Target, a UBC core domain-containing protein: MLLIFGPDDTPWDGGTFKLTLQFTEDYPNKPPTVRFVSRMFHPNIYADGSICLDILQNQWSPIYDVAAILTSIQSLLCDPNPNSPANSEAARMFSENKREYNRRVREIVEQSWTAD

Starting minibinder: SRERYVVTLEYRSPRGSSERSTEFEGTEDEALDAFIRAYRRLYRESRRRGPFRSISSTVPNPEDGLLLSAEFRLLRTGETYILRLYRLR

Modelled complex:
């Protein structure tokens, strides 16, 4: 179990998001399975916490370590990828009503502070 | 499995510094929750005191057992709070 902190100067600031990484015998030739345990609201994060991120899929390299994975996920929080929406409500809101999107992200940040 | 953990809070100011710690036994998830509770308290208190910057690390340092570190620097006063989670051997 690991934490990702919300990046400073973003709506995610102050968030503490729990992740699981599940490694197989094929690691590092194949990526670990990475899943958010904390509730998320993001265009590229599925409702079950799985992440649509290229380095966890087709663009994996055995040279990437846990730090590289975490850095890429933090970057994804700040810069959603419009080409692979995993949450259509979040993706639509991000593109069409950024103020409401940021409000929903702030609610997620506060939820991350609870044990639930 | 149950391990021993310590949460430390270091305070630094232009006039001096101090540190306190709380040691406990628990699961890793319980240790993360203890850190998150302390983090929330610091974040809210820092926001009430004015503008601040925060720097946090999620990559554990394998030496000394450091798992998490969060630093809050209060820009108006120069005070710094550093919260850390360690797993003890």

All structures were generated by a model, and their effects on binding were predicted rather than measured.

## Design 1: R40→N/S54→Q

Binder R40, in helix 1, lay against target W113, while S54 in strand 3 grazed target D8 and D13. Mutating both was predicted to weaken binding, so the starting design remained the incumbent. N40 still met W113 and Q54 hydrogen-bonded to D8, but binder R53 lost its salt bridge to that aspartate. Neither mutation could be blamed individually.

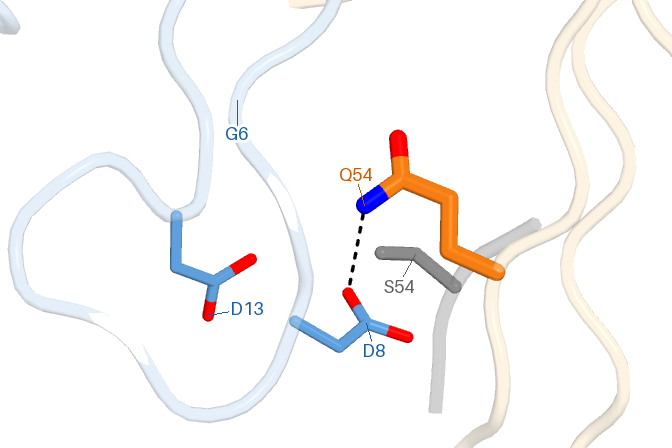
S54→Q with target G6, D8 and D13, showing the old side chain in gray, the new in orange and target residues in blue. Throughout, dashed lines are the polar contacts of just the one model drawn; the text counts only contacts that most of the models share.

## Design 2: F35→R/R53→V

The binder's F35, in helix 1, rested on target F5, and R53 in strand 3 paired with target D8. Their replacement greatly weakened predicted binding. The variant could not be placed reliably, possibly because a charged arginine suited the nonpolar F5 ring poorly.

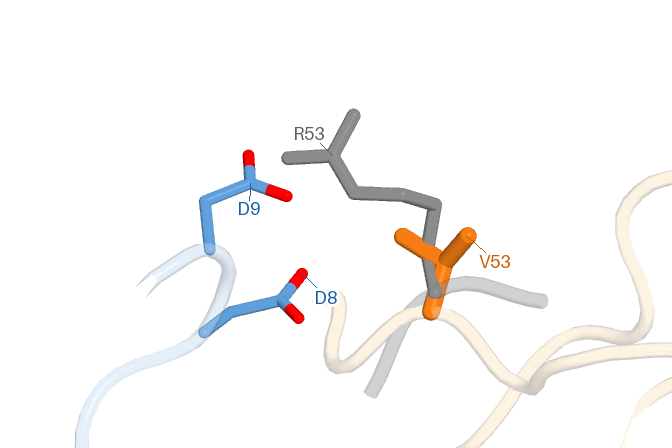
R53→V, overlaid on the incumbent's pose, with target D8 and D9.

## Design 3: S56→A/N61→G

S56 in binder strand 3 touched target F5, whereas loop residue N61 had no stable partner. Modelled binding weakened. A56 retained F5, and binder R40 gained hydrogen bonds to target T16, S112 and W113. However, binder T58 lost its hydrogen bond to the target L3 backbone, while binder I36 and L68 lost contact with W113 and F5, respectively. These losses may have outweighed the gains.

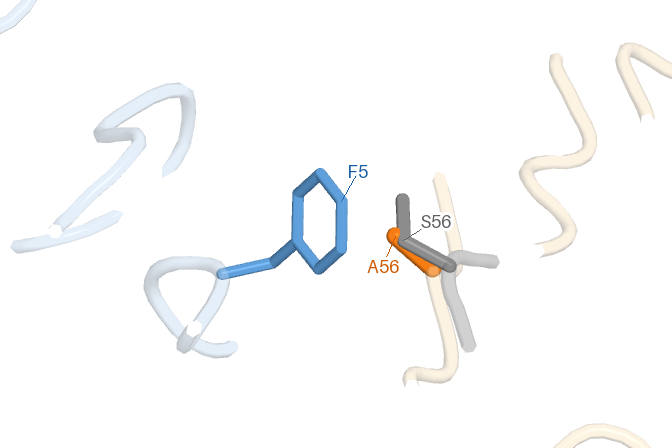
S56→A beside target F5.

## Design 4: Y43→E/L68→Y

Binder Y43, in helix 1, hydrogen-bonded to target D13 and nestled against D13, G14 and W113; L68 in strand 4 covered target L3 and F5. The mutations were predicted to weaken binding severely, and no dependable complex emerged. Glutamate may have been repelled by D13, or the larger tyrosine may have crowded the hydrophobic patch.

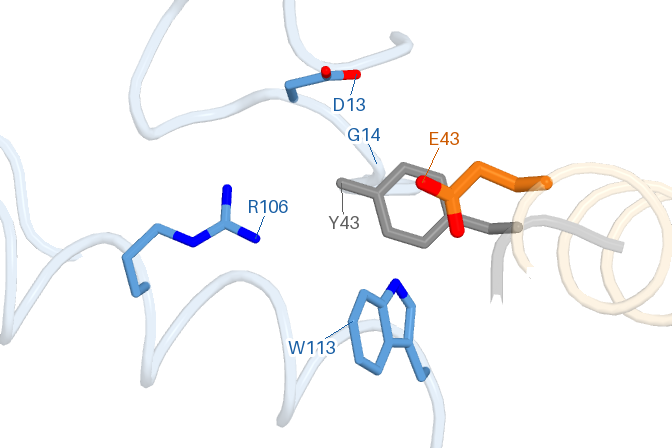
Y43→E with target D13, G14, R106 and W113.

## Design 5: E28→Q/R47→L

Within binder helix 1, E28 only brushed target M1, and R47 made no lasting contact. Predicted binding was essentially unchanged, and the incumbent stayed. Q28 hydrogen-bonded to the M1 backbone and binder S54 to target D13, but binder I36 and R44 parted from target W113. The changes plausibly cancelled out.

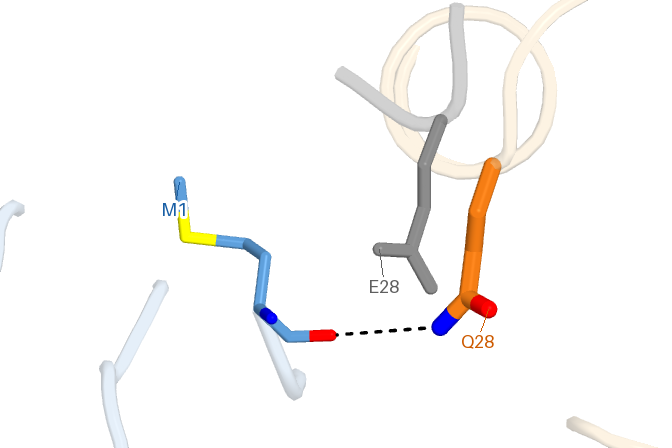
E28→Q beside target M1.

## Design 6: D29→W/R53→Y

Aromatics replaced binder D29 in helix 1 and R53 in strand 3, which had formed salt bridges with target K18 and D8, respectively. This was predicted to weaken binding. W29 spread over target M1, K18, T20 and V37, while Y53 found no consistent partner. The added packing apparently did not compensate for removing the charged side chains.

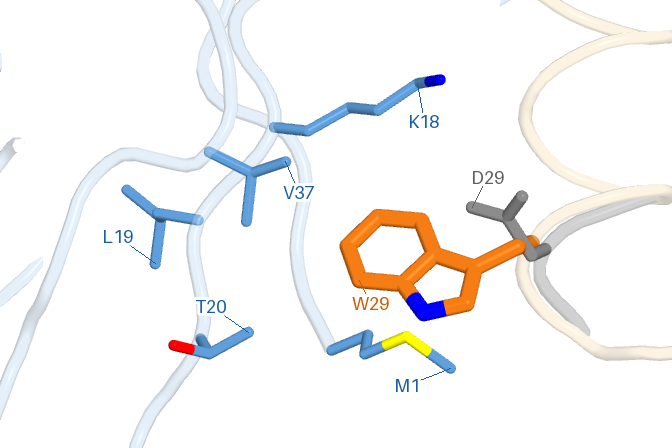
D29→W with target M1, K18, T20 and V37.

## Design 7: D29→E/Y43→A

This design lengthened binder D29, the partner of target K18, and removed the Y43 ring that met target D13, G14 and W113. Computed binding weakened sharply, leaving no trustworthy pose. Because glutamate preserved the charge, the missing tyrosine seemed the likelier cause, although it was not tested alone.

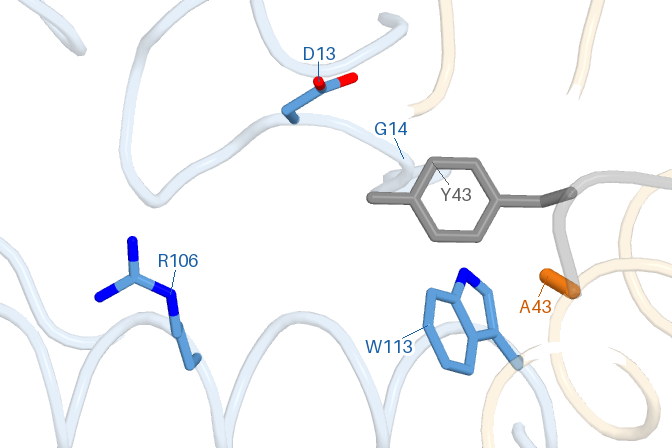
Y43→A with target D13, G14, R106 and W113.

## Design 8: E28→V/S57→E

Binder E28 in helix 1 and S57 in strand 3 made only glancing contact with target M1 and F5, respectively. The pair of mutations was predicted to strengthen binding greatly, and this design became the incumbent. Both new side chains remained peripheral. Binder D29 gained packing against M1, and binder R53 lost its salt bridge to target D8, suggesting that this bridge was dispensable. The contacts did not explain so large a gain.

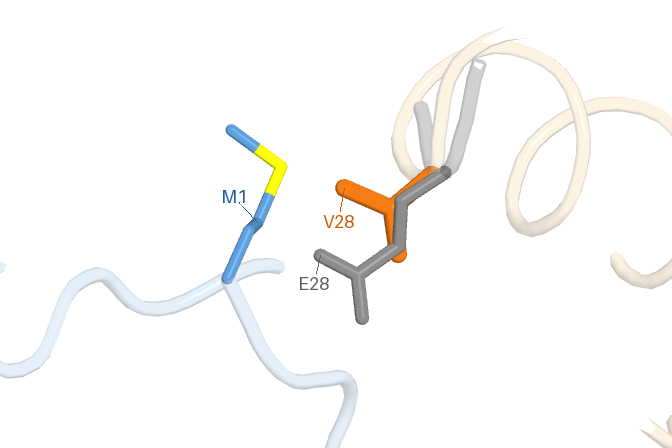
E28→V beside target M1.

## Design 9: I36→S/Y43→N

Smaller polar residues replaced binder I36, which sat against target L3, T16 and W113, and Y43, which engaged target D13, G14 and W113. Predicted binding was far weaker than the incumbent's. No reliable arrangement was found, probably because helix 1 had lost much of the surface that fitted around W113.

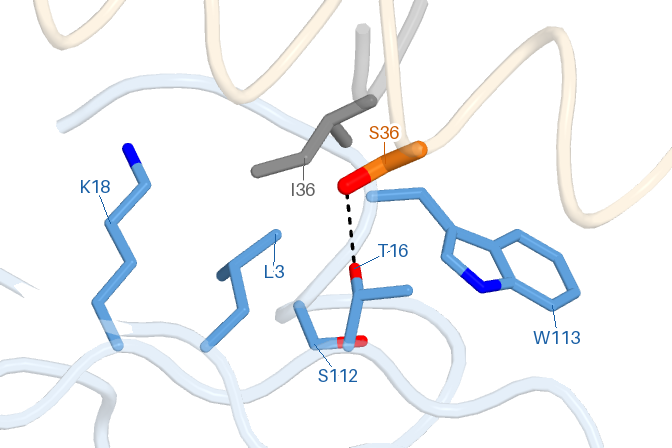
I36→S with target L3, T16 and W113.

## Design 10: D33→V/E57→I

In the binder, D33 of helix 1 formed a salt bridge with target K18, and E57 skimmed target F5. Making both hydrophobic weakened modelled binding. V33 scarcely reached K18, I57 stayed marginal, and binder D29 lost both its K18 bridge and its contact with target M1. Leaving the lysine without acidic partners was a plausible cost.

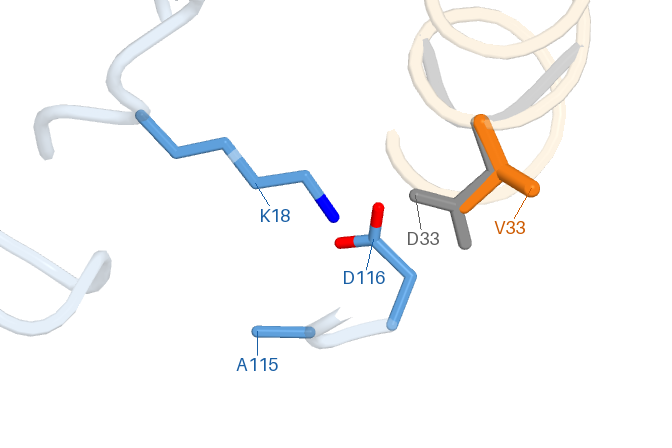
D33→V with target K18, A115 and D116.

## Design 11: S56→I/T58→Y

On binder strand 3, S56 touched target F5, while T58 hydrogen-bonded to the target L3 backbone and leaned on target L70. Enlarging both was predicted to weaken binding substantially. I56 kept the F5 contact, and Y58 met F5 and L70 and hydrogen-bonded to the F5 backbone and target Q74.

The binder shifted, however. Its R40 gained hydrogen bonds, but its D29, I36 and Y39 lost their interactions with target K18, W113 and G14, respectively. Extra bulk on the strand may have displaced the helix.

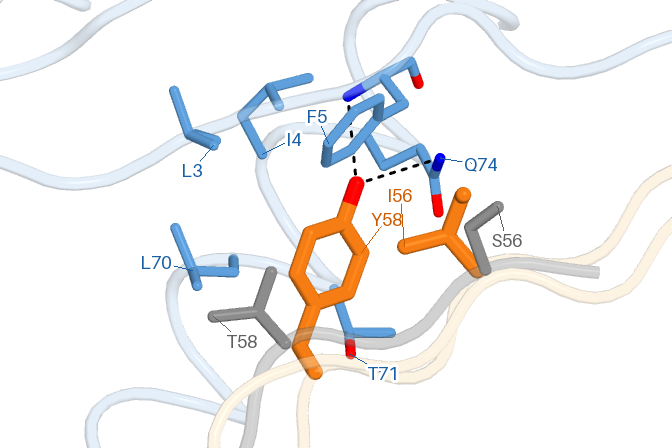
S56→I/T58→Y with target L3, F5, L70 and Q74, the old binder overlaid on the new pose.

## Design 12: Y39→E/R40→M

Binder Y39, in helix 1, lay across target F5, G14 and T16, and neighbouring R40 touched target W113. A large weakening of binding was predicted, with no convincing placement of the binder. Trading a broad aromatic ring for a carboxylate probably suited this uncharged patch poorly, though M40 may also have contributed.

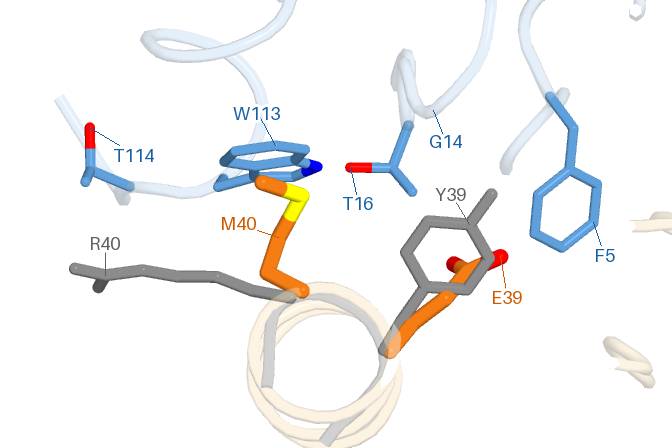
Y39→E/R40→M, overlaid on the incumbent's pose, with target F5, G14, T16 and W113.

## Design 13: I36→W/R47→E

The binder's I36 fitted among target L3, T16 and W113, while R47, further along helix 1, lightly touched target D13. With both mutated, computed binding became much weaker and the pose uncertain. Tryptophan may have been too large for the site, and glutamate may have repelled D13.

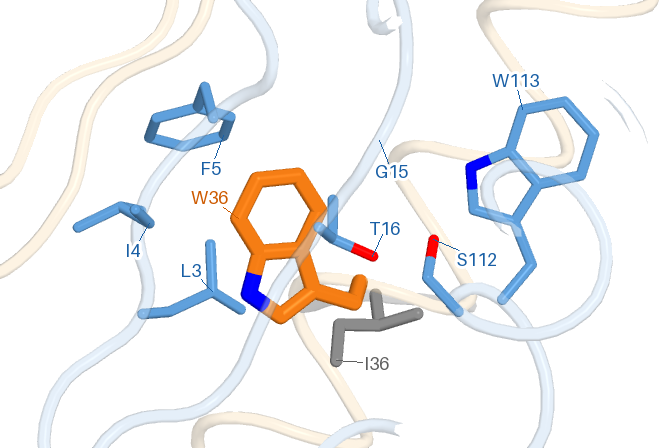
I36→W, overlaid on the incumbent's pose, with target L3, F5, T16 and W113.

## Design 14: R40→Q/P60→V

Binder R40 rested against target W113, and loop residue P60 against target V66 and A67. The mutations were predicted to strengthen binding, and both were carried into the new incumbent. Q40 and V60 kept the same partners, so the contacts offered no clear explanation. Valine may have fitted the hydrophobic patch more closely, but its effect could not be separated from glutamine's.

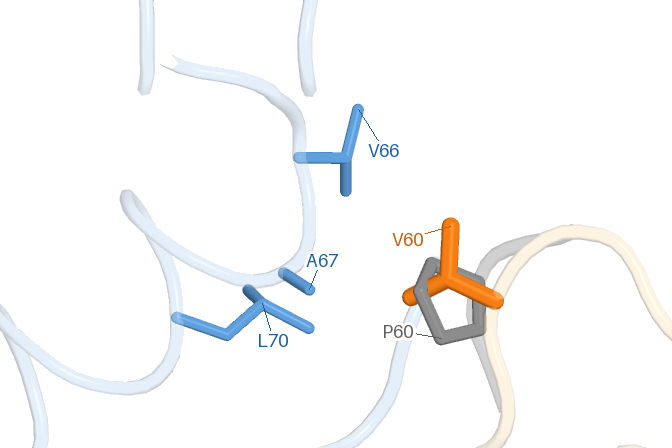
P60→V with target V66, A67 and L70.

## Design 15: Y39→Q/S56→W

Binder Y39 and S56 approached target F5 from helix 1 and strand 3, with Y39 also covering target G14 and T16. Replacing them was predicted to weaken binding drastically, and no well-defined complex resulted. Loss of the tyrosine ring, crowding by tryptophan, or both could have disrupted the fit around F5.

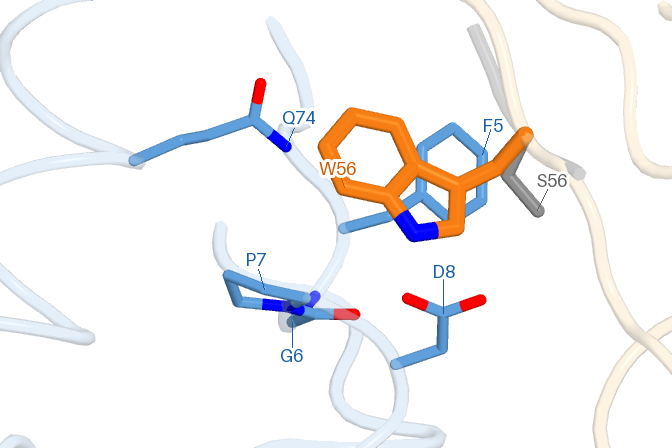
S56→W, overlaid on the incumbent's pose, with target F5, G6, P7, D8 and Q74.

## Design 16: Y39→L/Y43→L

Leucines replaced binder Y39 and Y43, which together spanned target F5, D13, G14, T16 and W113. Modelled binding weakened greatly, and the binder's position was unresolved. Hydrophobicity alone appeared insufficient for at least one position, since leucine lacked both the flat ring and the hydrogen-bonding hydroxyl.

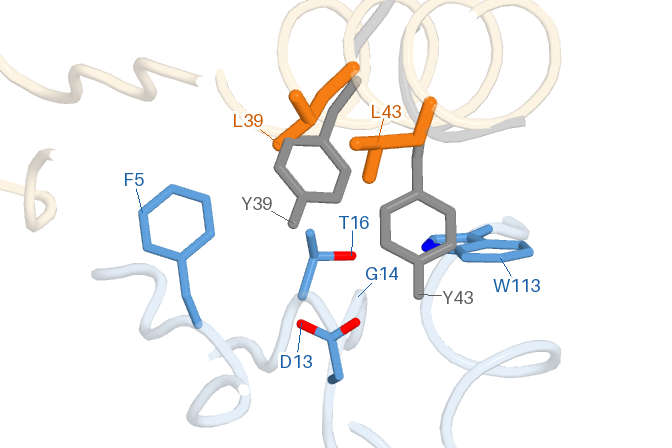
Y39→L/Y43→L, overlaid on the incumbent's pose, with target F5, D13, G14, T16 and W113.

## Resulting design and target preferences

The best design carried E28→V/R40→Q/S57→E/P60→V. Its interface was modelled with confidence, and it was predicted to bind far more strongly than the starting minibinder.

Final sequence: SRERYVVTLEYRSPRGSSERSTEFEGTVDEALDAFIRAYQRLYRESRRRGPFRSISETVVNPEDGLLLSAEFRLLRTGETYILRLYRLR

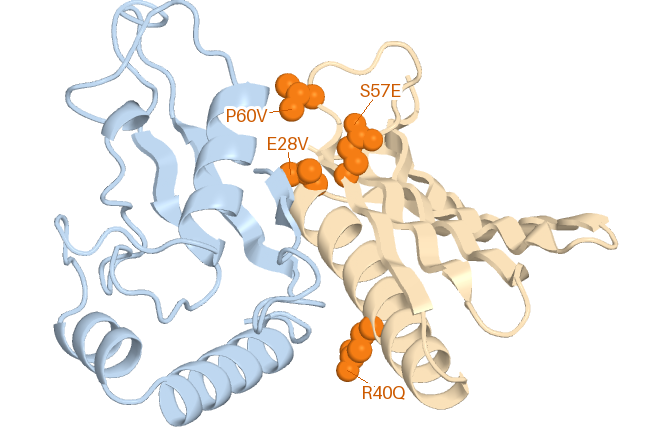
The final complex, with the target pale blue, the binder pale orange and side chains that differ from the start as orange spheres.

The predictions favored preserving the face of binder helix 1: a medium-sized hydrophobic residue at I36, against target L3, T16 and W113, and aromatics at F35, Y39 and Y43, spanning target F5, G14 and W113. Charge pairing flanked this core, with binder D29 and D33 meeting target K18, and binder R47 meeting target D13, which also hydrogen-bonded to Y43.

On the binder's sheet, they favored a small S56 beside target F5, a compact hydrogen-bonding T58 at the target L3 backbone, and an aliphatic L68 over L3 and F5. The predicted gains came around the core, from binder V28 together with E57, and from Q40 at target W113 together with V60 at target V66 and A67.

Because mutations came in pairs, these individual preferences remained inferences. Overall, the predictions argued against putting charges in the core, replacing its aromatics, markedly resizing I36, removing the acids facing target K18, or adding bulk at binder positions 56, 58 and 68.